User: Which surface of the bacterial ribosomal protein S18 acetylase RimI does this nanobody cover?

Target: MGFTVRIAVAGDYEAVAKIMYQVQKLHVDWRPDIYQDNPYFFDEDYYSFLLDKGSMYVAETEGKVVGVLGIDRRHIENPAQVTRDVIFIDSMAVDAEYRGKGIGHLFFDKVKAIKEEEGLDGIELQVNARNAAAREMYRKCGFTEKSINMELL

Starting binder: QVQLVESGGGLVQAGDSLTLSCAASGRTLNIYYLGWFRQHPGKEREFVASISVSRGTTYYADSVKGRFTISRDDVKNMVYLQMNSLKPEDTAVYYCAAIGYTPSIFDRQPTYYWGQGTQVTVSS

This is the structural model for those sequences.
Amino acid sequence: MGFTVRIAVAGDYEAVAKIMYQVQKLHVDWRPDIYQDNPYFFDEDYYSFLLDKGSMYVAETEGKVVGVLGIDRRHIENPAQVTRDVIFIDSMAVDAEYRGKGIGHLFFDKVKAIKEEEGLDGIELQVNARNAAAREMYRKCGFTEKSINMELL
Amino acid sequence: QVQLVESGGGLVQAGDSLTLSCAASGRTLNIYYLGWFRQHPGKEREFVASISVSRGTTYYADSVKGRFTISRDDVKNMVYLQMNSLKPEDTAVYYCAAIGYTPSIFDRQPTYYWGQGTQVTVSS
Repeated sequence: MGFTVRIAVAGDYEAVAKIMYQVQKLHVDWRPDIYQDNPYFFDEDYYSFLLDKGSMYVAETEGKVVGVLGIDRRHIENPAQVTRDVIFIDSMAVDAEYRGKGIGHLFFDKVKAIKEEEGLDGIELQVNARNAAAREMYRKCGFTEKSINMELL
Repeated sequence: QVQLVESGGGLVQAGDSLTLSCAASGRTLNIYYLGWFRQHPGKEREFVASISVSRGTTYYADSVKGRFTISRDDVKNMVYLQMNSLKPEDTAVYYCAAIGYTPSIFDRQPTYYWGQGTQVTVSS
């Protein structure tokens, strides 16, 4: 089964929204005190906004969208920090029926290619503390912890 | 950093119409909505109308629905509020607003950008 990564288009909305809702449900399972089960959280207006920014890619196989990669290009410049440009991975999600087939690696390869082509300084992400599988995968891909957000309830 | 400049406010009679304009300039990359809020004396700003940047979907507060119309001119970078059948209770300072989000799909945080405001006074 072969997969290709391409920029998302307007016609991908229903498939993208389905995958995003699967991820939202995982967030609700991990932190129901933070995230609510709202199947409309990823509406078409918001999707169109992300498309206009060039922020969304999809993985497809035989015309079926089975994965979503959301990125954000960030320029960091302030008196306290070294000026730098990074890619922030906002989401890297695979349809539940297609997980474990290397799609995450294809997405990471796409992000690395963008980083090199555009001469960016790094790749950053945040991962939910309860998402042990993703944390381990990112560690194996060479990510290290940048900072830790802590809370007291 | 988006900059917003309102115009078109003034004194009118009840039942009159008035068009407010807002010129949007600067960096608009993360702007999701453009819209209008108003502030009555001694009260907090309240929502009036908005239009989504990407699809042009419009939203209205119940108090103005059917009387006010929001629109955009993408070529001129203008947002308009057509206010018909004005009532004395529409008297307020009207603010053009831009609403953006940090591009964090699961942890969206709104950022508001405001114009200086334009006074609308509707006499009985």

Expert: CDR1 and CDR2 lie along an acidic target helix running from Glu44 to Lys53. CDR3 reaches in beside it, among target Met20, Phe41, Phe42, Tyr46 and Asp90. Numbering is sequential along each chain, with no antibody scheme. All structures and outcomes here are computed rather than measured.

User: Is the binder mutation p.Arg108Tyr beneficial, detrimental or neutral?

Expert: Predicted to be strongly detrimental. In CDR3, Arg108 hydrogen-bonds to the backbone of target Phe41 and rests against target Tyr46. The mutant cannot be placed reliably, so its contacts are unknown. A rigid ring may be unable to reproduce arginine's flexible reach toward that backbone.

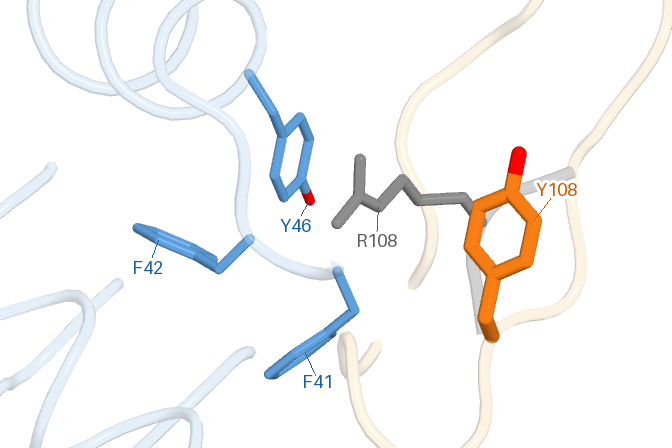
The p.Arg108Tyr site, with the old side chain gray, the new one orange, and target Phe41, Phe42 and Tyr46 blue. Only one of the repeated predictions is pictured each time, with dashes for its possible hydrogen bonds; the text goes by what most predictions agree on, which may be fewer bonds.

User: Quick check on p.Tyr32Asp/p.Arg55Ser: gain, loss or wash?

Expert: A large predicted loss. Binder Tyr32 lies against target Asp45, Tyr46 and Phe49, while binder Arg55 forms a salt bridge with Asp45. No dependable binding mode emerges for the mutant. Adding negative charge and removing positive charge probably suits this acidic helix poorly.

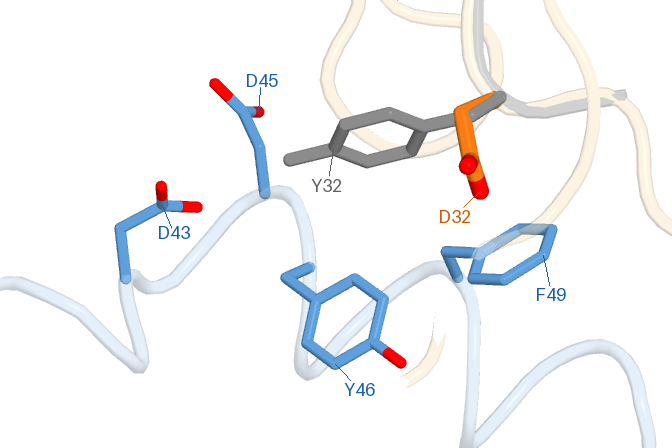
The p.Tyr32Asp mutation, overlaid on the earlier pose, with target Asp43, Asp45, Tyr46 and Phe49.

User: If the binder carries p.Asp107Asn/p.Arg108Ala, does binding get stronger?

Expert: No, it is predicted to weaken sharply. Binder Asp107 hydrogen-bonds to target Tyr35, which asparagine could in principle also do, but alanine cannot replace the long side chain of binder Arg108. The mutant's placement is uncertain, and the two effects cannot be separated.

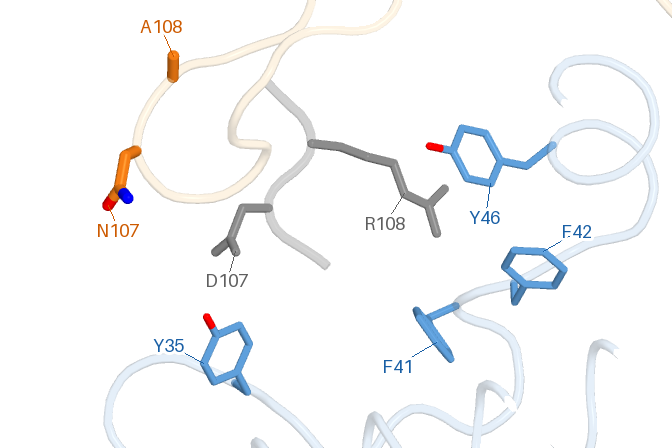
The p.Asp107Asn/p.Arg108Ala mutations, overlaid on the earlier pose, with target Tyr35, Phe41, Phe42 and Tyr46.

User: Is p.Ser104Pro/p.Gln109Val likely to gain or lose affinity?

Expert: It is predicted to gain, and becomes the current lead. In CDR3, Ser104 only grazes target Tyr46 and Asp90, whereas proline sits against target Phe88 and Gln126 and may stiffen the loop. Binder position 109 has no lasting contact before or after, though it could contribute indirectly.

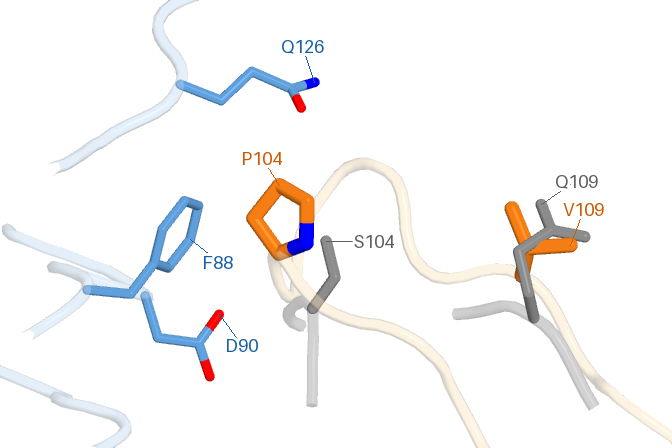
The p.Ser104Pro/p.Gln109Val sites with target Phe88, Asp90 and Gln126.

User: How does p.Ile31Asn compare in affinity with the current lead?

Expert: Predicted affinity is about the same, so the mutation is not kept. Either side chain at this CDR1 position merely brushes target Phe49, which may explain why swapping a nonpolar group for a polar one matters little.

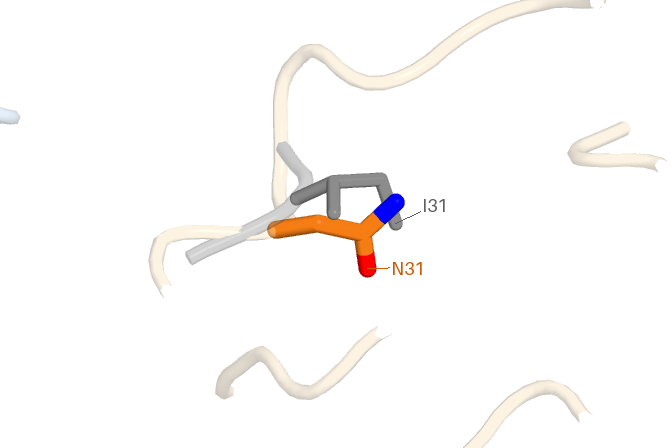
The p.Ile31Asn site, with no target residue near enough to draw.

User: Which label fits p.Tyr32Ile: beneficial, detrimental or neutral?

Expert: Strongly beneficial in the predictions, making this the current lead. Isoleucine keeps the packing against target Tyr46 and Phe49, while giving up tyrosine's contact with target Asp45 and its hydrogen bonds to Asp43 and the Tyr46 backbone. The neighbouring binder Tyr33 now touches Asp45 and hydrogen-bonds to it. The smaller side chain plausibly covers the aromatic patch while leaving its neighbour room to reach the carboxylate.

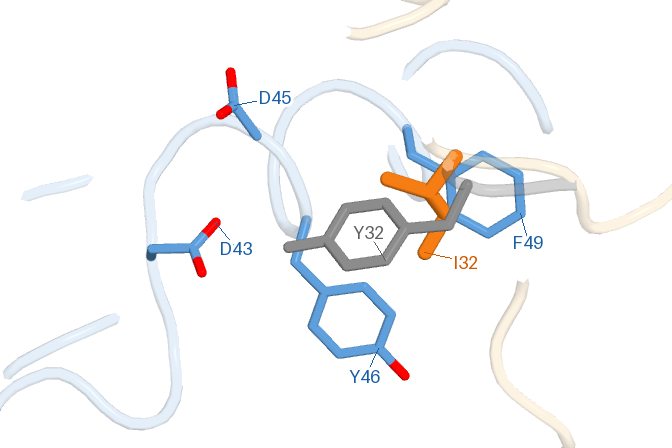
The p.Tyr32Ile site with target Asp43, Asp45, Tyr46 and Phe49.

User: Gain, loss or wash for p.Tyr33Asn/p.Tyr59Gln?

Expert: A large computed loss. Both binder tyrosines touch and hydrogen-bond to target Asp45, and neither replacement holds a contact. Amides can donate hydrogen bonds, but these are probably too short. In CDR3, Tyr101 also loses target Tyr46, and Ile105 loses target Leu50.

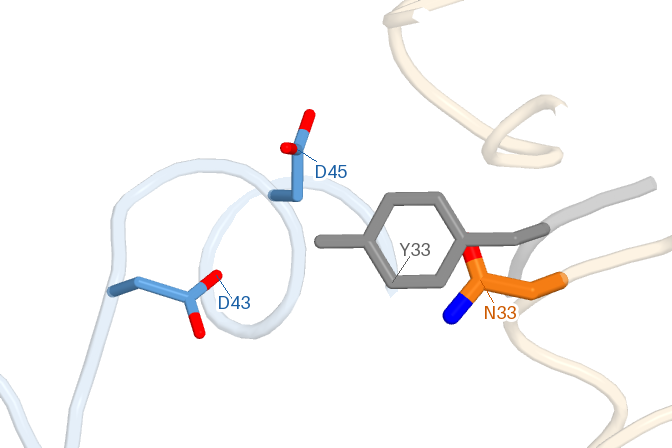
The p.Tyr33Asn site with target Asp43 and Asp45.

User: Would p.Ser54Leu/p.Pro104Gly/p.Ile105Ser strengthen binding?

Expert: No, modelled binding is much weaker, with no trustworthy pose. In the current lead, binder Ser54 hydrogen-bonds to target Asp52, binder Pro104 meets target Phe88, and binder Ile105 nestles among target Met20, Phe42, Tyr46 and Leu50. Serine would fill that nonpolar pocket poorly, and leucine lacks a hydroxyl for Asp52, but no single cause is isolated.

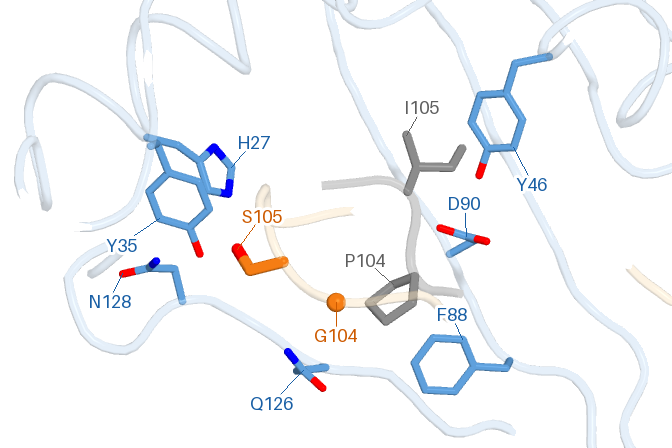
The p.Pro104Gly/p.Ile105Ser mutations, overlaid on the earlier pose, with target residues including Tyr46, Phe88, Asp90 and Gln126.

User: Would you expect p.Ile32Leu/p.Pro103Phe/p.Arg108Pro to gain or lose affinity?

Expert: It is expected to lose a great deal. Binder Leu32 retains the aromatic contacts, and Phe103 packs against target Asp72, Phe88 and Asp90, where proline makes only glancing contact. However, binder Pro108 loses arginine's hold on target Phe41 and Tyr46. The binder's Tyr33 bond to Asp45 and Ile105 contact with Leu50 also disappear, and the added packing apparently cannot compensate.

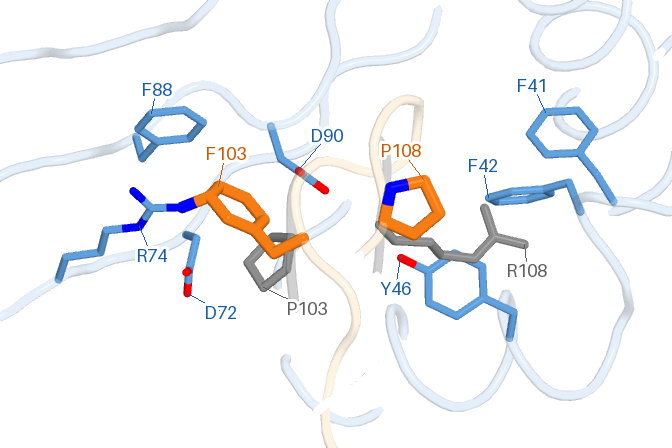
The p.Pro103Phe/p.Arg108Pro sites with target residues including Phe41, Tyr46, Asp72 and Phe88.

User: Does p.Asp107Leu/p.Arg108Phe gain or lose against the current lead?

Expert: It loses heavily in predicted affinity. Binder Leu107 still touches target Tyr35 but lacks aspartate's hydrogen bonds to Tyr35 and Gln126. Binder Phe108 lies against target Phe41 and Phe42 without arginine's bond to the Phe41 backbone. Both new residues bond through their backbones to target Asn38, yet binder Ile105 loses Tyr46 and binder Phe106 loses Phe41, suggesting a less well seated CDR3.

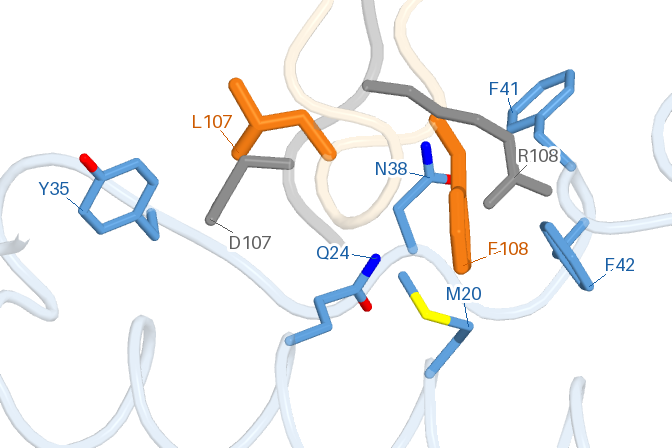
The p.Asp107Leu/p.Arg108Phe sites, with the old binder overlaid on the new pose, near target Tyr35, Asn38, Phe41 and Phe42.

User: Is p.Ser52Arg/p.Arg55Gln beneficial, detrimental or neutral?

Expert: Highly detrimental, by prediction. In CDR2, Ser52 hydrogen-bonds to target Asp45, and Arg55 forms salt bridges with target Glu44 and Asp45. The mutant finds no convincing placement despite its unchanged net charge, so where the charge and bulk sit probably matters.

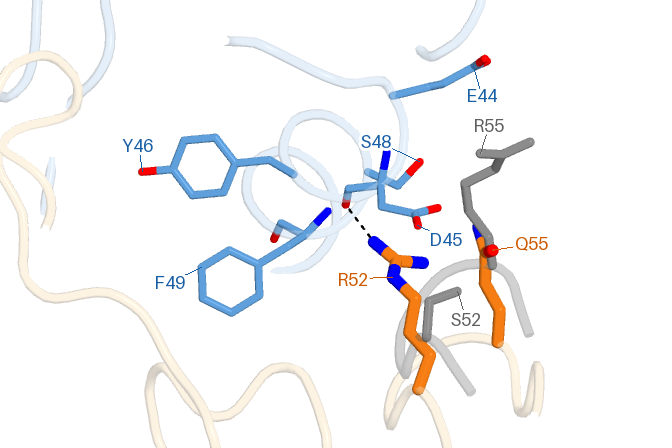
The p.Ser52Arg/p.Arg55Gln sites with target Glu44, Asp45, Tyr46, Ser48 and Phe49.

User: And p.Leu29Asp/p.Ile31Thr/p.Pro103Gly: gain, loss or wash?

Expert: A predicted gain, and all three enter the current lead. Binder Asp29 lightly touches target Phe49 and Lys53, where leucine has no stable contact, and binder Thr31 still skims Phe49. Binder Pro103 grazes target Asp72, Arg74 and Asp90, and glycine only Asp90. Attraction to Lys53 or a freer CDR3 might help, but these faint contacts do not explain the result.

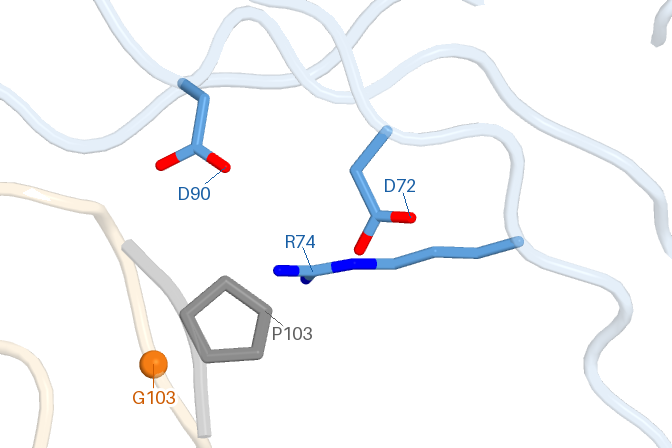
The p.Pro103Gly site with target Asp72, Arg74 and Asp90.

User: With p.Pro104Gly, would binding get stronger?

Expert: No, predicted binding stays about level, and proline is retained. Glycine gives up the packing against target Gln126 and only brushes Tyr46 and Asp90, while binder Asp107 loses its contacts with target Tyr35 and Gln126. Those interactions therefore seem dispensable in this background.

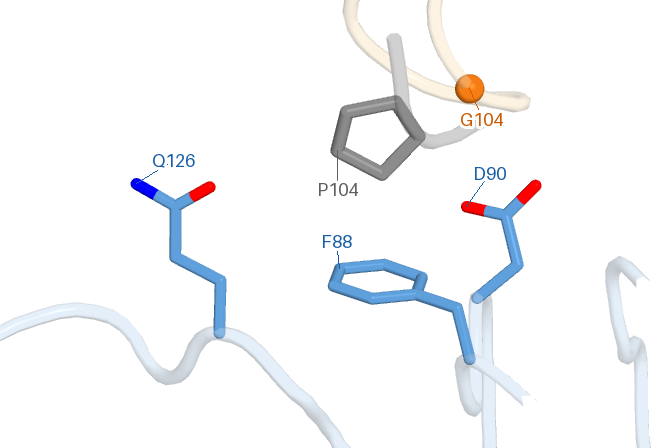
The p.Pro104Gly site with target Phe88, Asp90 and Gln126.

User: Is p.Ile105Asp likely to raise or lower affinity?

Expert: It is predicted to lower it greatly. Aspartate adds hydrogen bonds to target Tyr46 and Ser91 but loses isoleucine's contacts with target Phe42 and Leu50, and binder Tyr33 no longer bonds to Asp45. Burying a carboxylate in a largely nonpolar pocket, beside the like charge of target Asp90, probably costs more than the new bonds return.

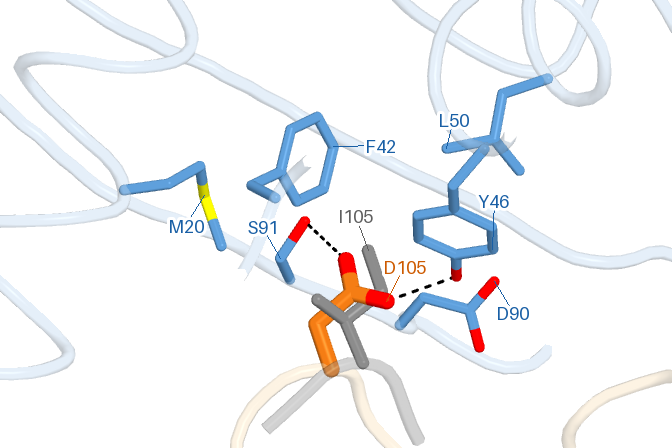
The p.Ile105Asp site with target Met20, Phe42, Tyr46, Leu50, Asp90 and Ser91.

User: Does p.Ser52Lys/p.Ile105Tyr gain or lose relative to the current lead?

Expert: Computed affinity falls steeply, and the mutant has no reliable pose. Binder Ser52 sits right against target Asp45, and binder Ile105 already occupies the pocket by target Met20 and Phe42. Either larger replacement could overcrowd its site.

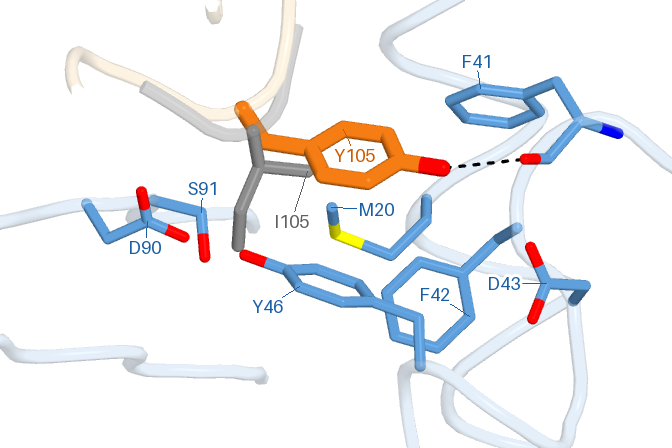
The p.Ile105Tyr site with target residues including Met20, Phe42, Tyr46 and Asp90.

User: How would you label p.Ser52Arg alone?

Expert: Strongly detrimental in the model. Arginine still touches target Asp45, but its hydrogen bond goes to the backbone and no salt bridge forms. Binder Ile32, Ser54 and Arg55 lose their packing against target Tyr46, Ser48 and Glu44, respectively. The bulk seems to push neighbouring residues off the helix despite the complementary charge.

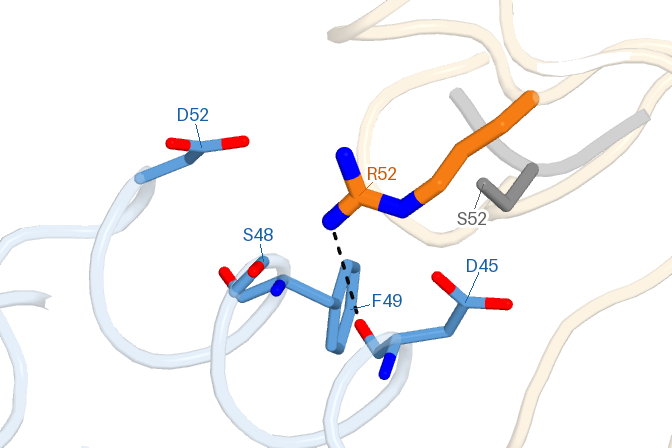
The p.Ser52Arg site with target Asp45, Ser48, Phe49 and Asp52.

User: Is p.Tyr33His/p.Thr57Arg/p.Arg108Ile a gain, a loss or a wash?

Expert: A large predicted loss. Binder Arg57 replaces threonine's hydrogen bond to target Asp45 with salt bridges to Glu44 and Asp45, but binder Arg55 stops packing against both, perhaps through competition. Binder His33 lacks tyrosine's bond to Asp45, while Ile108 loses target Phe41 and scarcely reaches Tyr46. Binder Asn30 also releases target Lys53. The blame cannot be assigned to one mutation.

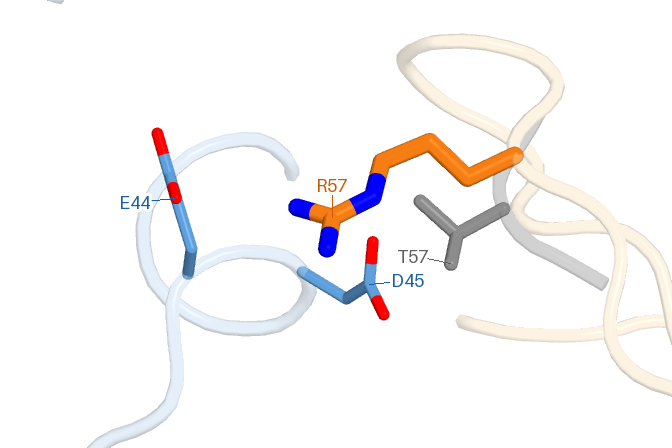
The p.Thr57Arg site with target Glu44 and Asp45.

User: Which design comes out best, and what does this target want?

Expert: The best carries p.Leu29Asp/p.Ile31Thr/p.Tyr32Ile/p.Pro103Gly/p.Ser104Pro/p.Gln109Val. It is predicted to bind far better than the starting binder, with a confidently modelled interface.

Final binder: QVQLVESGGGLVQAGDSLTLSCAASGRTDNTIYLGWFRQHPGKEREFVASISVSRGTTYYADSVKGRFTISRDDVKNMVYLQMNSLKPEDTAVYYCAAIGYTGPIFDRVPTYYWGQGTQVTVSS

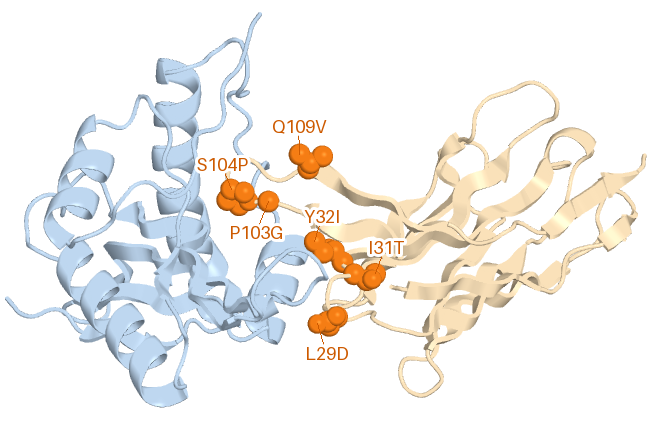
The whole final complex, with the target pale blue, the binder pale orange, and side chains that differ from the start as orange spheres.

Along the acidic helix, the predictions favor hydroxyl groups around target Asp45, supplied by binder Tyr33, Ser52, Thr57 and Tyr59, with Arg55 bridging to target Glu44 and Asp45. Binder Ser54 and Asn30 add hydrogen bonds to target Asp52 and Lys53. At binder position 32, they favor isoleucine over tyrosine against target Tyr46 and Phe49.

In CDR3, they favor aliphatic Ile105 in the nonpolar pocket and Arg108 reaching the target Phe41 backbone. Binder Phe106 covers target Met20, Val23, Gln24, His27 and Phe41, although no mutant tests it. Binder positions 31 and 104 appear more tolerant.

The predictions argue against bulky residues at binder position 52, negative charge at 105, and replacing Arg108. Mutants that add new contacts while disturbing the existing network around target Asp45 and Tyr46 generally fare poorly.